# Designing a minibinder against a Curtobacterium UPF0102 protein

The binder covered a β-strand near the target's C-terminus, together with one face of a helix and some neighbouring loops. The target was the UPF0102 protein DEI97_010465 from Curtobacterium, and the binder was a 91-residue minibinder.

Target sequence: MTNRADRPDVGGALPRRDPRRTTGNVGEDHAVEWLERHGFSIIDRNWRCARGEVDIVARDGDTIVFIEVKTRTGQTTGHPLEAVTPRKLARIRQLVPAWFHAHRDQTARAIRIDCIAVTMIADHVAIEHVEALG

Starting binder: MRVTISPPGLARRLAREEFRRHRDEIARLLPGEPLERVGVDPDEALRDAEVEVEVDEDGRVTYIEFRVPVETPDGLRYKYTKVIFFPPARR

Predicted starting complex, target first:
């Protein structure tokens, strides 16, 4: 992290890191790959409205699934699923009508809220998918 | 070439052996207690899970998947799935 006052921002600056390559973005990419391998079709990523955001919206057959993705490295304490709280789930539920209003071409027989936890340690990746959190 | 191990007893034995072989590297990938907060009992999940294992041409495990089944009116579904990807051999 650079000093906020002294970091040079000269012409020809060479960023050392692609901002789109954060730990969260890499974890979300793994979640998408896992979902597609398991028959989900991705509709949205990082969808936002005035009431909040959803990491992934996907179709699983006749069900539209709203998916929270949590990513951790092996150096991070705590389990990624601990961050999925009843308050977060309630907020996601409140987004559902707004999402369908914005996606009038989408129909579903059911909706579901799932969570995917991605843990990355060295070259190993673990994915945990919990169906129907609420 | 990669192949999926289909017999459930063989898949479970291969998964257990791989855990023993790599326990220092993957122990942090097997969190237990926090899963109960989302309605998954870790001991029950491991007992009841369906296990799928993939191996490479040298017989090395490259993929383990655990799926905890739940019967629903719409058929069999999986409440909880855990997957571990092992890096391929470079040699």
């Amino acid at each position: 992290m650079t000093n906020r006052a002294d970091r040079p921002d000269v012409g020809g600056a060479l960023p050392r890191r692609d901002p789109r390559r954060t730990t969260g973005n890499v974890g979300e990419d793994h979640a998408v790959e896992w979902l597609e391998r398991h028959g989900f079709s991705i509709i949205d990523r990082n969808w936002r409205c005035a009431r909040g955001e959803v990491d992934i919206v996907a179709r699983d057959g006749d069900t539209i699934v709203f998916i929270e993705v949590k990513t951790r490295t092996g150096q991070t304490t705590g389990h990624p699923l601990e961050a999925v709280t009843p308050r977060k789930l309630a907020r996601i539920r409140q987004l559902v009508p707004a999402w369908f209003h914005a996606h009038r071409d989408q129909t579903a027989r059911a909706i579901r809220i799932d969570c995917i936890a991605v843990t990355m340690i060295a070259d190993h990746v673990a994915i945990e998918h919990v169906e129907a959190l609420g | 070439m990669r192949v999926t191990i289909s017999p459930p007893g063989l898949a479970r034995r291969l998964a257990r052996e791989e855990f023993r072989r790599h326990r220092d590297e993957i122990a942090r990938l097997l969190p237990g207690e926090p899963l109960e907060r989302v309605g998954v009992d870790p001991d029950e999940a491991l007992r009841d899970a369906e296990v799928e294992v993939e191996v490479d041409e040298d017989g090395r495990v490259t993929y383990i998947e655990f799926r905890v089944p739940v019967e629903t009116p719409d058929g069999l579904r999986y409440k909880y799935t855990k997957v571990i990807f092992f890096p391929p051999a470079r040699r």

Structures and outcomes alike were computed rather than measured, with each effect judged by comparing predicted interfaces.

Initially, binder residues K79, T81, V83 and F85, all in strand 4, made backbone hydrogen bonds with target E131, H129, I127 and V125, respectively. Binder strand 3 met the target helix. Each trial made one or more replacements in the baseline, the best design so far.

## Trial 1: Y63E

In the Y63E variant, the predicted interaction with the target was weakened, and the baseline stayed. The strand 3 tyrosine had packed against target R37, whereas glutamate formed a salt bridge with it. The binder shifted, and its R77 lost a salt bridge to target D60. The new charge pair apparently could not substitute for the ring's broad surface.

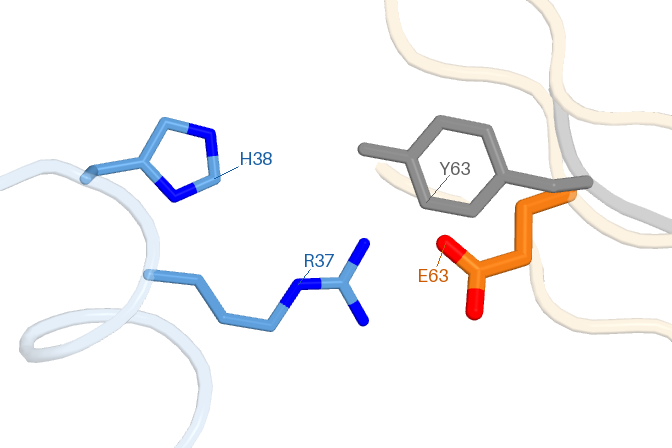
Y63E beside target R37 and H38, with the old side chain gray, the new one orange and target residues blue. In every panel, a dashed line is a polar contact in that particular model; some don't hold up in repeat predictions, and the text doesn't count them.

## Trial 2: R37D

Here's the takeaway for R37D: predicted binding held steady. The binder's own R37, in helix 3, had only grazed target E82, and aspartate found no lasting contact. So marginal a contact probably explained why charge reversal was tolerated. The replacement was not kept.

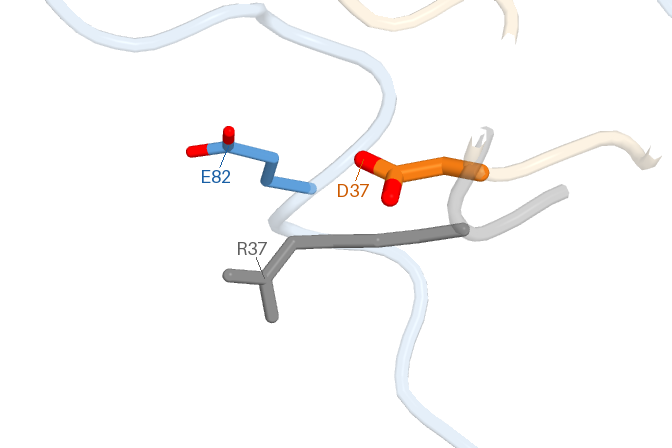
Binder R37D near target E82.

## Trial 3: P31M/K82H

On assessment, P31M/K82H was predicted to underperform the baseline badly and was dropped. Binder loop residue P31 had rested on target H79, and K82 in strand 4 on target E128. The variant could not be placed reliably on the target, so its contacts were unknown, and neither replacement could be blamed alone.

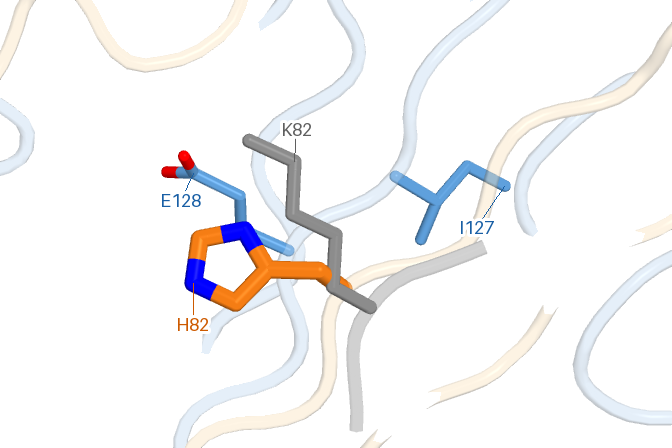
K82H with target I127 and E128.

## Trial 4: Y80T

With Y80T, the modelled interaction was greatly weakened, so tyrosine stayed. This strand 4 residue had hydrogen-bonded to target E128 and packed against both E128 and V130. With threonine, no trustworthy binding arrangement emerged. Threonine also carries a hydroxyl, but probably lacked the reach and surface for those two jobs.

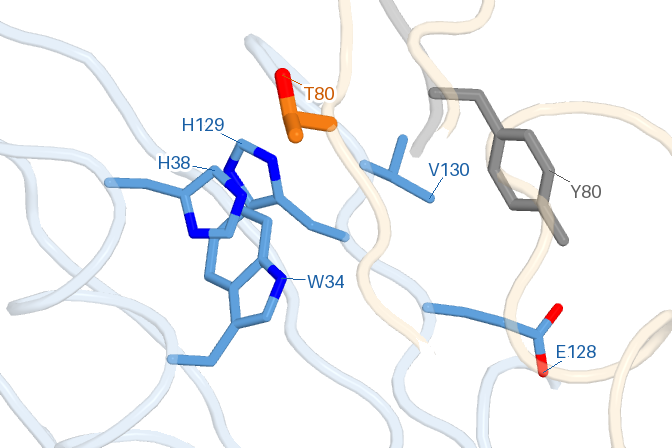
Y80T laid onto the earlier design's pose, with target E128, H129 and V130.

## Trial 5: L29R

The takeaway for L29R: predicted binding deteriorated, and the variant was set aside. Arginine in helix 2 lay against target T119 and I121, as leucine had, but the binder shifted, gaining contacts at target A132 and L133 while losing others at H79 and D60. A charge may have been unwelcome on this largely nonpolar patch.

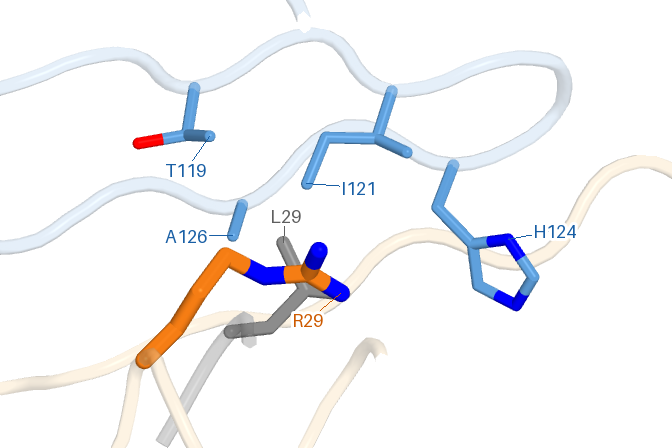
L29R with target T119, I121, H124 and A126.

## Trial 6: F85L

When assessed, F85L was predicted to outperform the baseline, and it was carried forward. Leucine in strand 4 kept the backbone bond and packing with target V125, though not the ring's contact with target I127. The pose shifted, so a smaller hydrophobic side chain may have let the strands settle better, but no new contact explained the gain.

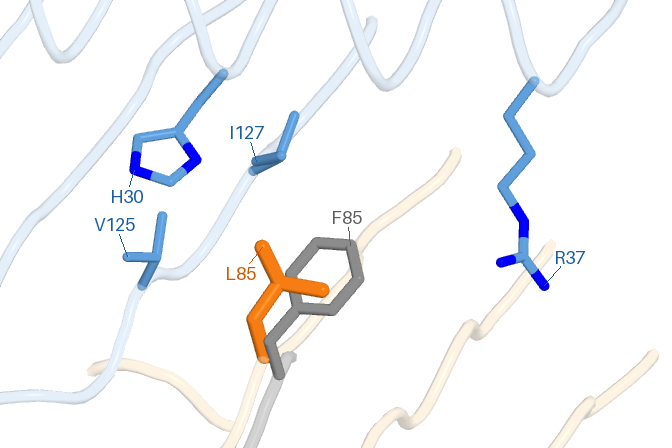
F85L with target H30, R37, V125 and I127.

## Trial 7: Y78F/V83A

In the Y78F/V83A variant, the computed interaction was strengthened, and both strand 4 replacements joined the baseline. Y78 had scarcely reached target E131, whereas phenylalanine lay against the hydrophobic target residues L81, V130 and L133. Alanine preserved valine's packing on target W34 and its backbone bond to I127. This trial alone could not apportion the credit.

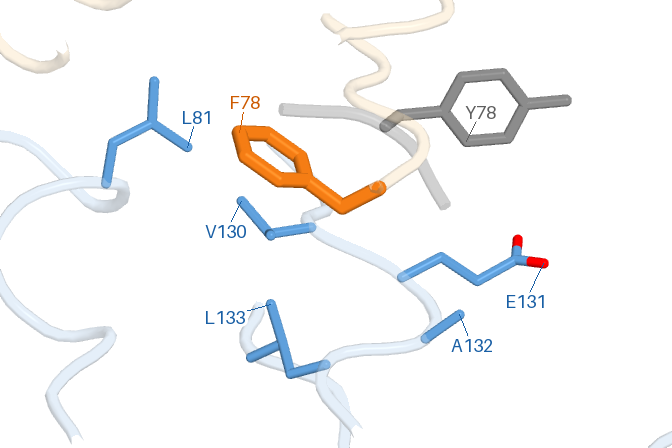
Y78F, with the old binder laid onto the new pose, near target L81, V130, E131 and L133.

## Trial 8: V38A/E65L

For V38A/E65L, the takeaway was that predicted binding deteriorated sharply, and neither replacement was kept. In helix 3, valine's packing against target L81 dwindled to a faint touch with alanine. In strand 3, glutamate had packed against and hydrogen-bonded to target H38, while leucine merely brushed target W34. Binder Y63 also lost a hydrogen bond to W34. Either replacement, or both, could have been responsible.

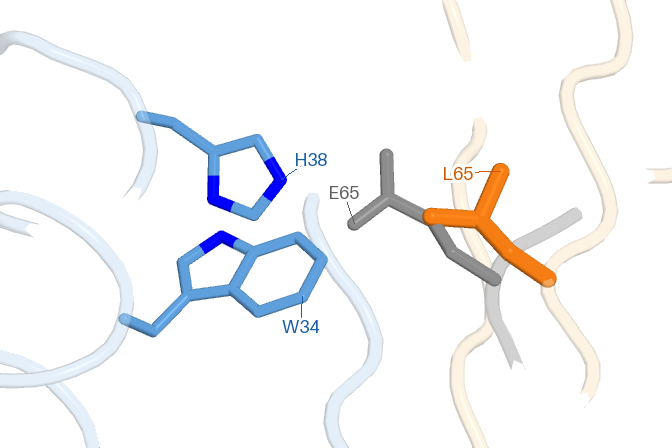
E65L with target W34 and H38.

## Trial 9: A83V

The reversal A83V was predicted to underperform the baseline, so alanine remained. Both residues touched target W34 and made the backbone bond to I127, but with valine, binder E65 and I84 lost packing on target H38 and H124. The branched side chain may have crowded the interface. By isolating position 83, this trial indicated that alanine had contributed in trial 7.

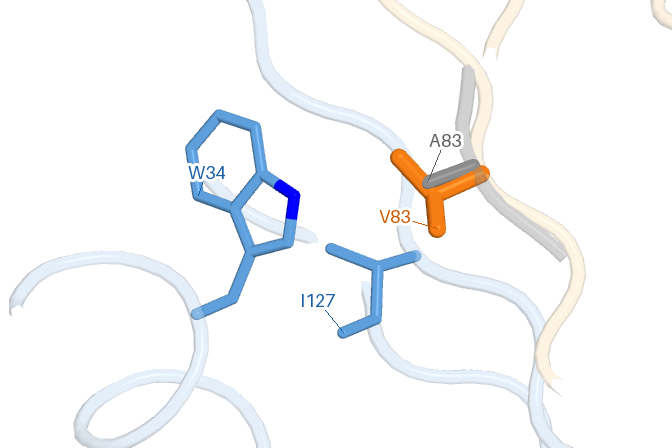
A83V with target W34 and I127.

## Trial 10: L29F

In the L29F variant, the predicted interaction was strengthened, making it the new baseline. By this stage, L29 in helix 2 had no consistent target contact, but phenylalanine reached target H124. Binder R28 gained a salt bridge to target D123, and binder I84 and F86 gained packing on target A126 and H124. Unlike arginine earlier, the uncharged ring seemed to consolidate this end of the interface.

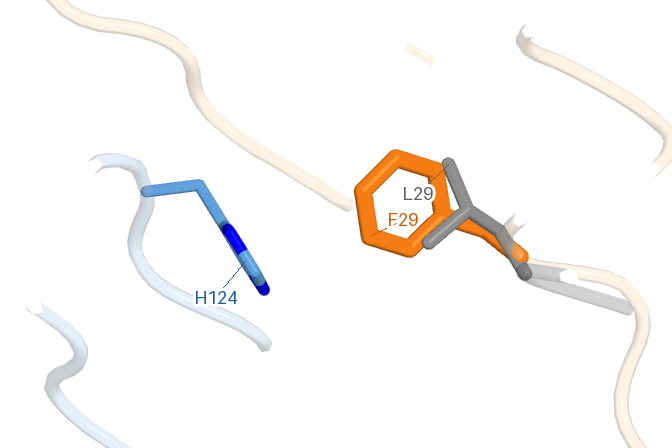
L29F with target H124.

## Trial 11: E33Q

Here's the takeaway for E33Q: modelled binding deteriorated greatly, and glutamate stayed. E33 in helix 3 had no stable target partner, and glutamine only skimmed target H79. Elsewhere, binder R28 lost its salt bridge, and binder R2 came near the like-charged target R37. The local contacts did not explain so large a loss.

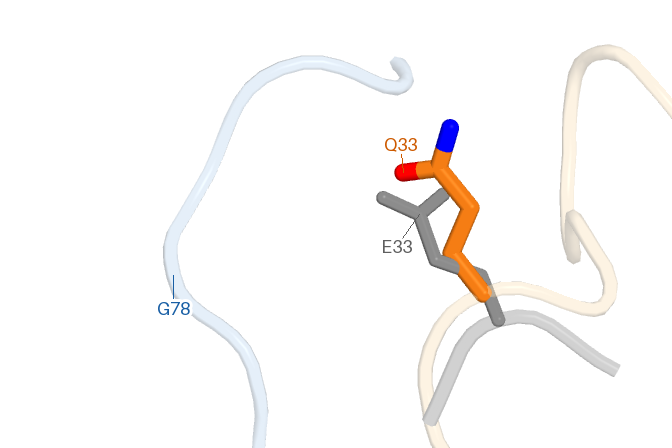
E33Q near target G78.

## Trial 12: E54D/T81H

Once assessed, E54D/T81H fell far below the baseline in predicted binding and was discarded. Aspartate in strand 2 retained the salt bridge to target R37. Histidine in strand 4 kept threonine's contacts and added packing and a hydrogen bond with target H129, but binder A83 lost touch with target W34. The larger ring may have disturbed the fit, although neither replacement was tested alone.

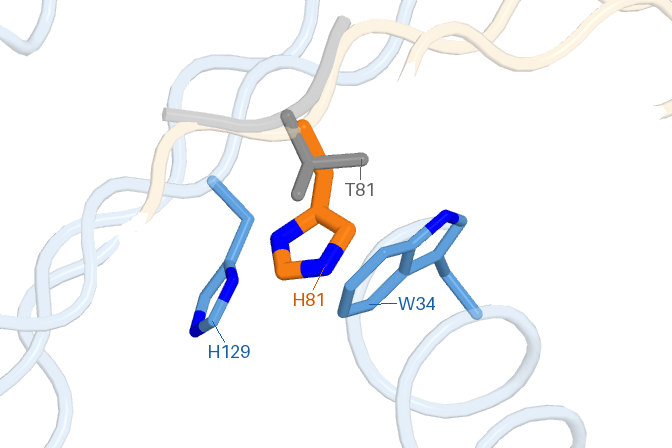
T81H with target W34 and H129.

## Trial 13: P69K

In the P69K variant, the predicted interaction was preserved, leaving the baseline unchanged. Proline in strand 3 had made no persistent contact, and lysine hardly reached target L133. Binder R77 gained a backbone bond to that residue without evident benefit. Position 69 appeared peripheral.

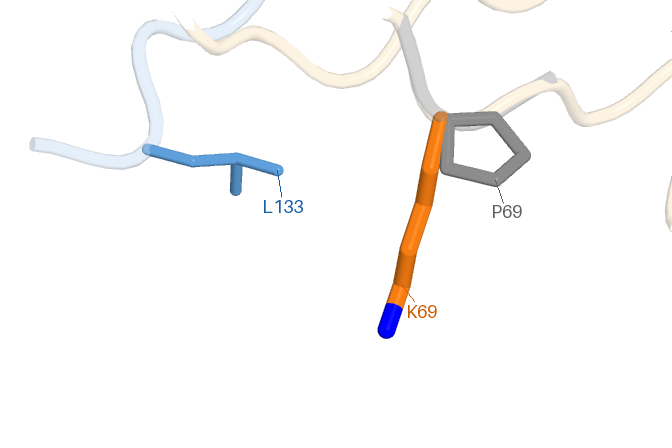
P69K near target L133.

## Trial 14: I84S

The takeaway for I84S: computed binding deteriorated, so isoleucine stayed. It had packed from strand 4 against target H124 and A126, which serine only grazed. Binder R28 also lost its salt bridge. The small polar side chain probably covered too little of the target strand.

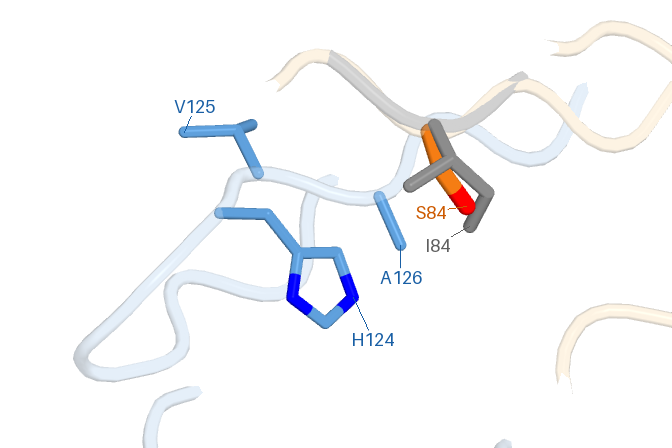
I84S with target H124, V125 and A126.

## Trial 15: F78Y

On assessment, F78Y was predicted to perform like the baseline, which kept phenylalanine. That ring had been resting on target V130, and tyrosine contacted target L81 and A132 as well. The hydroxyl seemed to matter little, further suggesting that V83A drove the gain in trial 7.

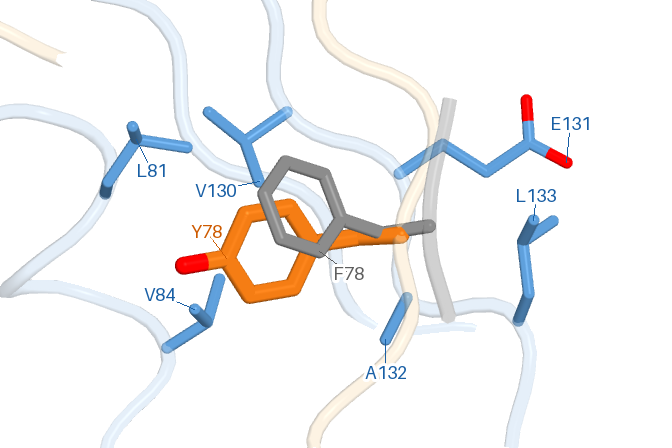
F78Y with target L81, V130 and A132.

## Trial 16: K79R/P87Y

With K79R/P87Y, the modelled interaction was preserved, and the pair was not adopted. Arginine in strand 4 kept lysine's contacts with target E131 and added a salt bridge. Loop residue P87 had touched target D123, whereas tyrosine spread across target A122 to V125 and made a backbone bond to D123. Binder L85, however, lost the packing it had by then acquired on target I127, perhaps offsetting these additions.

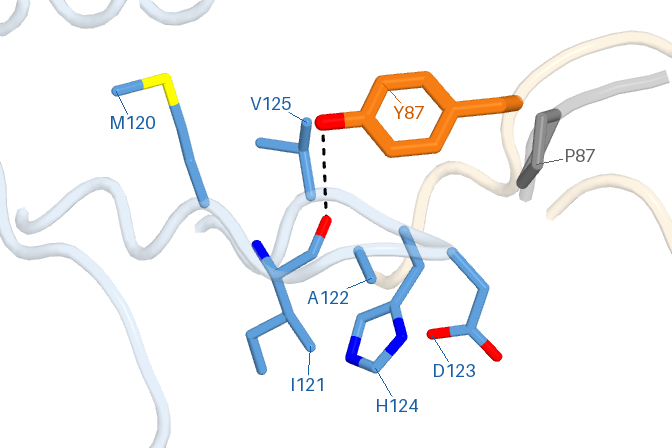
P87Y with target A122, D123, H124 and V125.

## Trial 17: I84R

For I84R, the takeaway was that predicted binding deteriorated, and the baseline stood. Arginine packed against and hydrogen-bonded to target H124 but gave up isoleucine's contact with target A126. Binder R28, A83 and F86 also lost contacts. Together with I84S, this suggested a preference for hydrophobic bulk here.

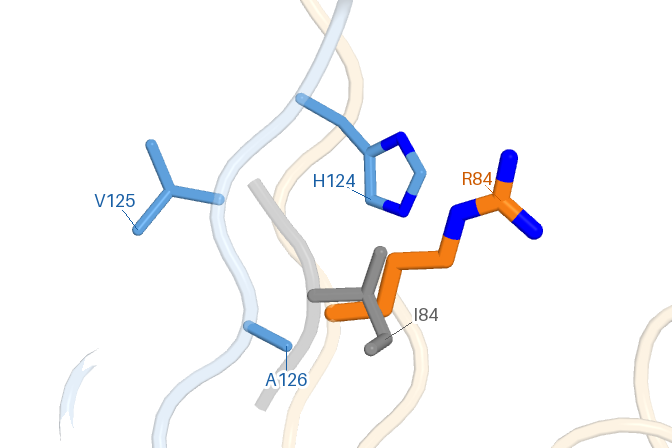
I84R with target H124, V125 and A126.

## The final design

The overall best design carried L29F/Y78F/V83A/F85L. It was predicted to bind far better than the starting binder, and its interface was modelled with confidence.

Final binder: MRVTISPPGLARRLAREEFRRHRDEIARFLPGEPLERVGVDPDEALRDAEVEVEVDEDGRVTYIEFRVPVETPDGLRFKYTKAILFPPARR

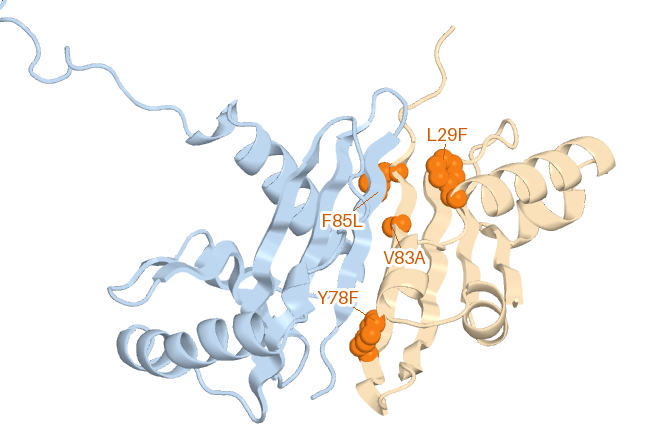
The final complex, with the target pale blue, the binder pale orange and side chains that differ from the start as orange spheres.

## What this target wants from a binder

The predictions favored a binder strand paired with the target's through backbone bonds at binder positions 79, 81, 83 and 85. Modest side chains suited the face near target W34 and I127: alanine over valine at 83, and leucine over phenylalanine at 85. In between, they favored tyrosine at binder position 80, against target E128, and isoleucine at 84, over target H124 and A126. Either phenylalanine or tyrosine served at 78.

Around this strand, the preferred model placed binder F29 against target H124 and binder R28 beside target D123. It engaged the target helix (W34, R37 and H38) through the binder's aromatic Y63 and acidic E54 and E65.

The predictions argued against charge at binder positions 29, 63 and 84, small polar residues at 80 and 84, and, for unclear reasons, E33Q. P31M/K82H, V38A/E65L and E54D/T81H were strongly disfavored as pairs. Extra salt bridges or hydrogen bonds did not reliably improve predicted binding, which appeared to depend more on side chains of the right size along the paired strands.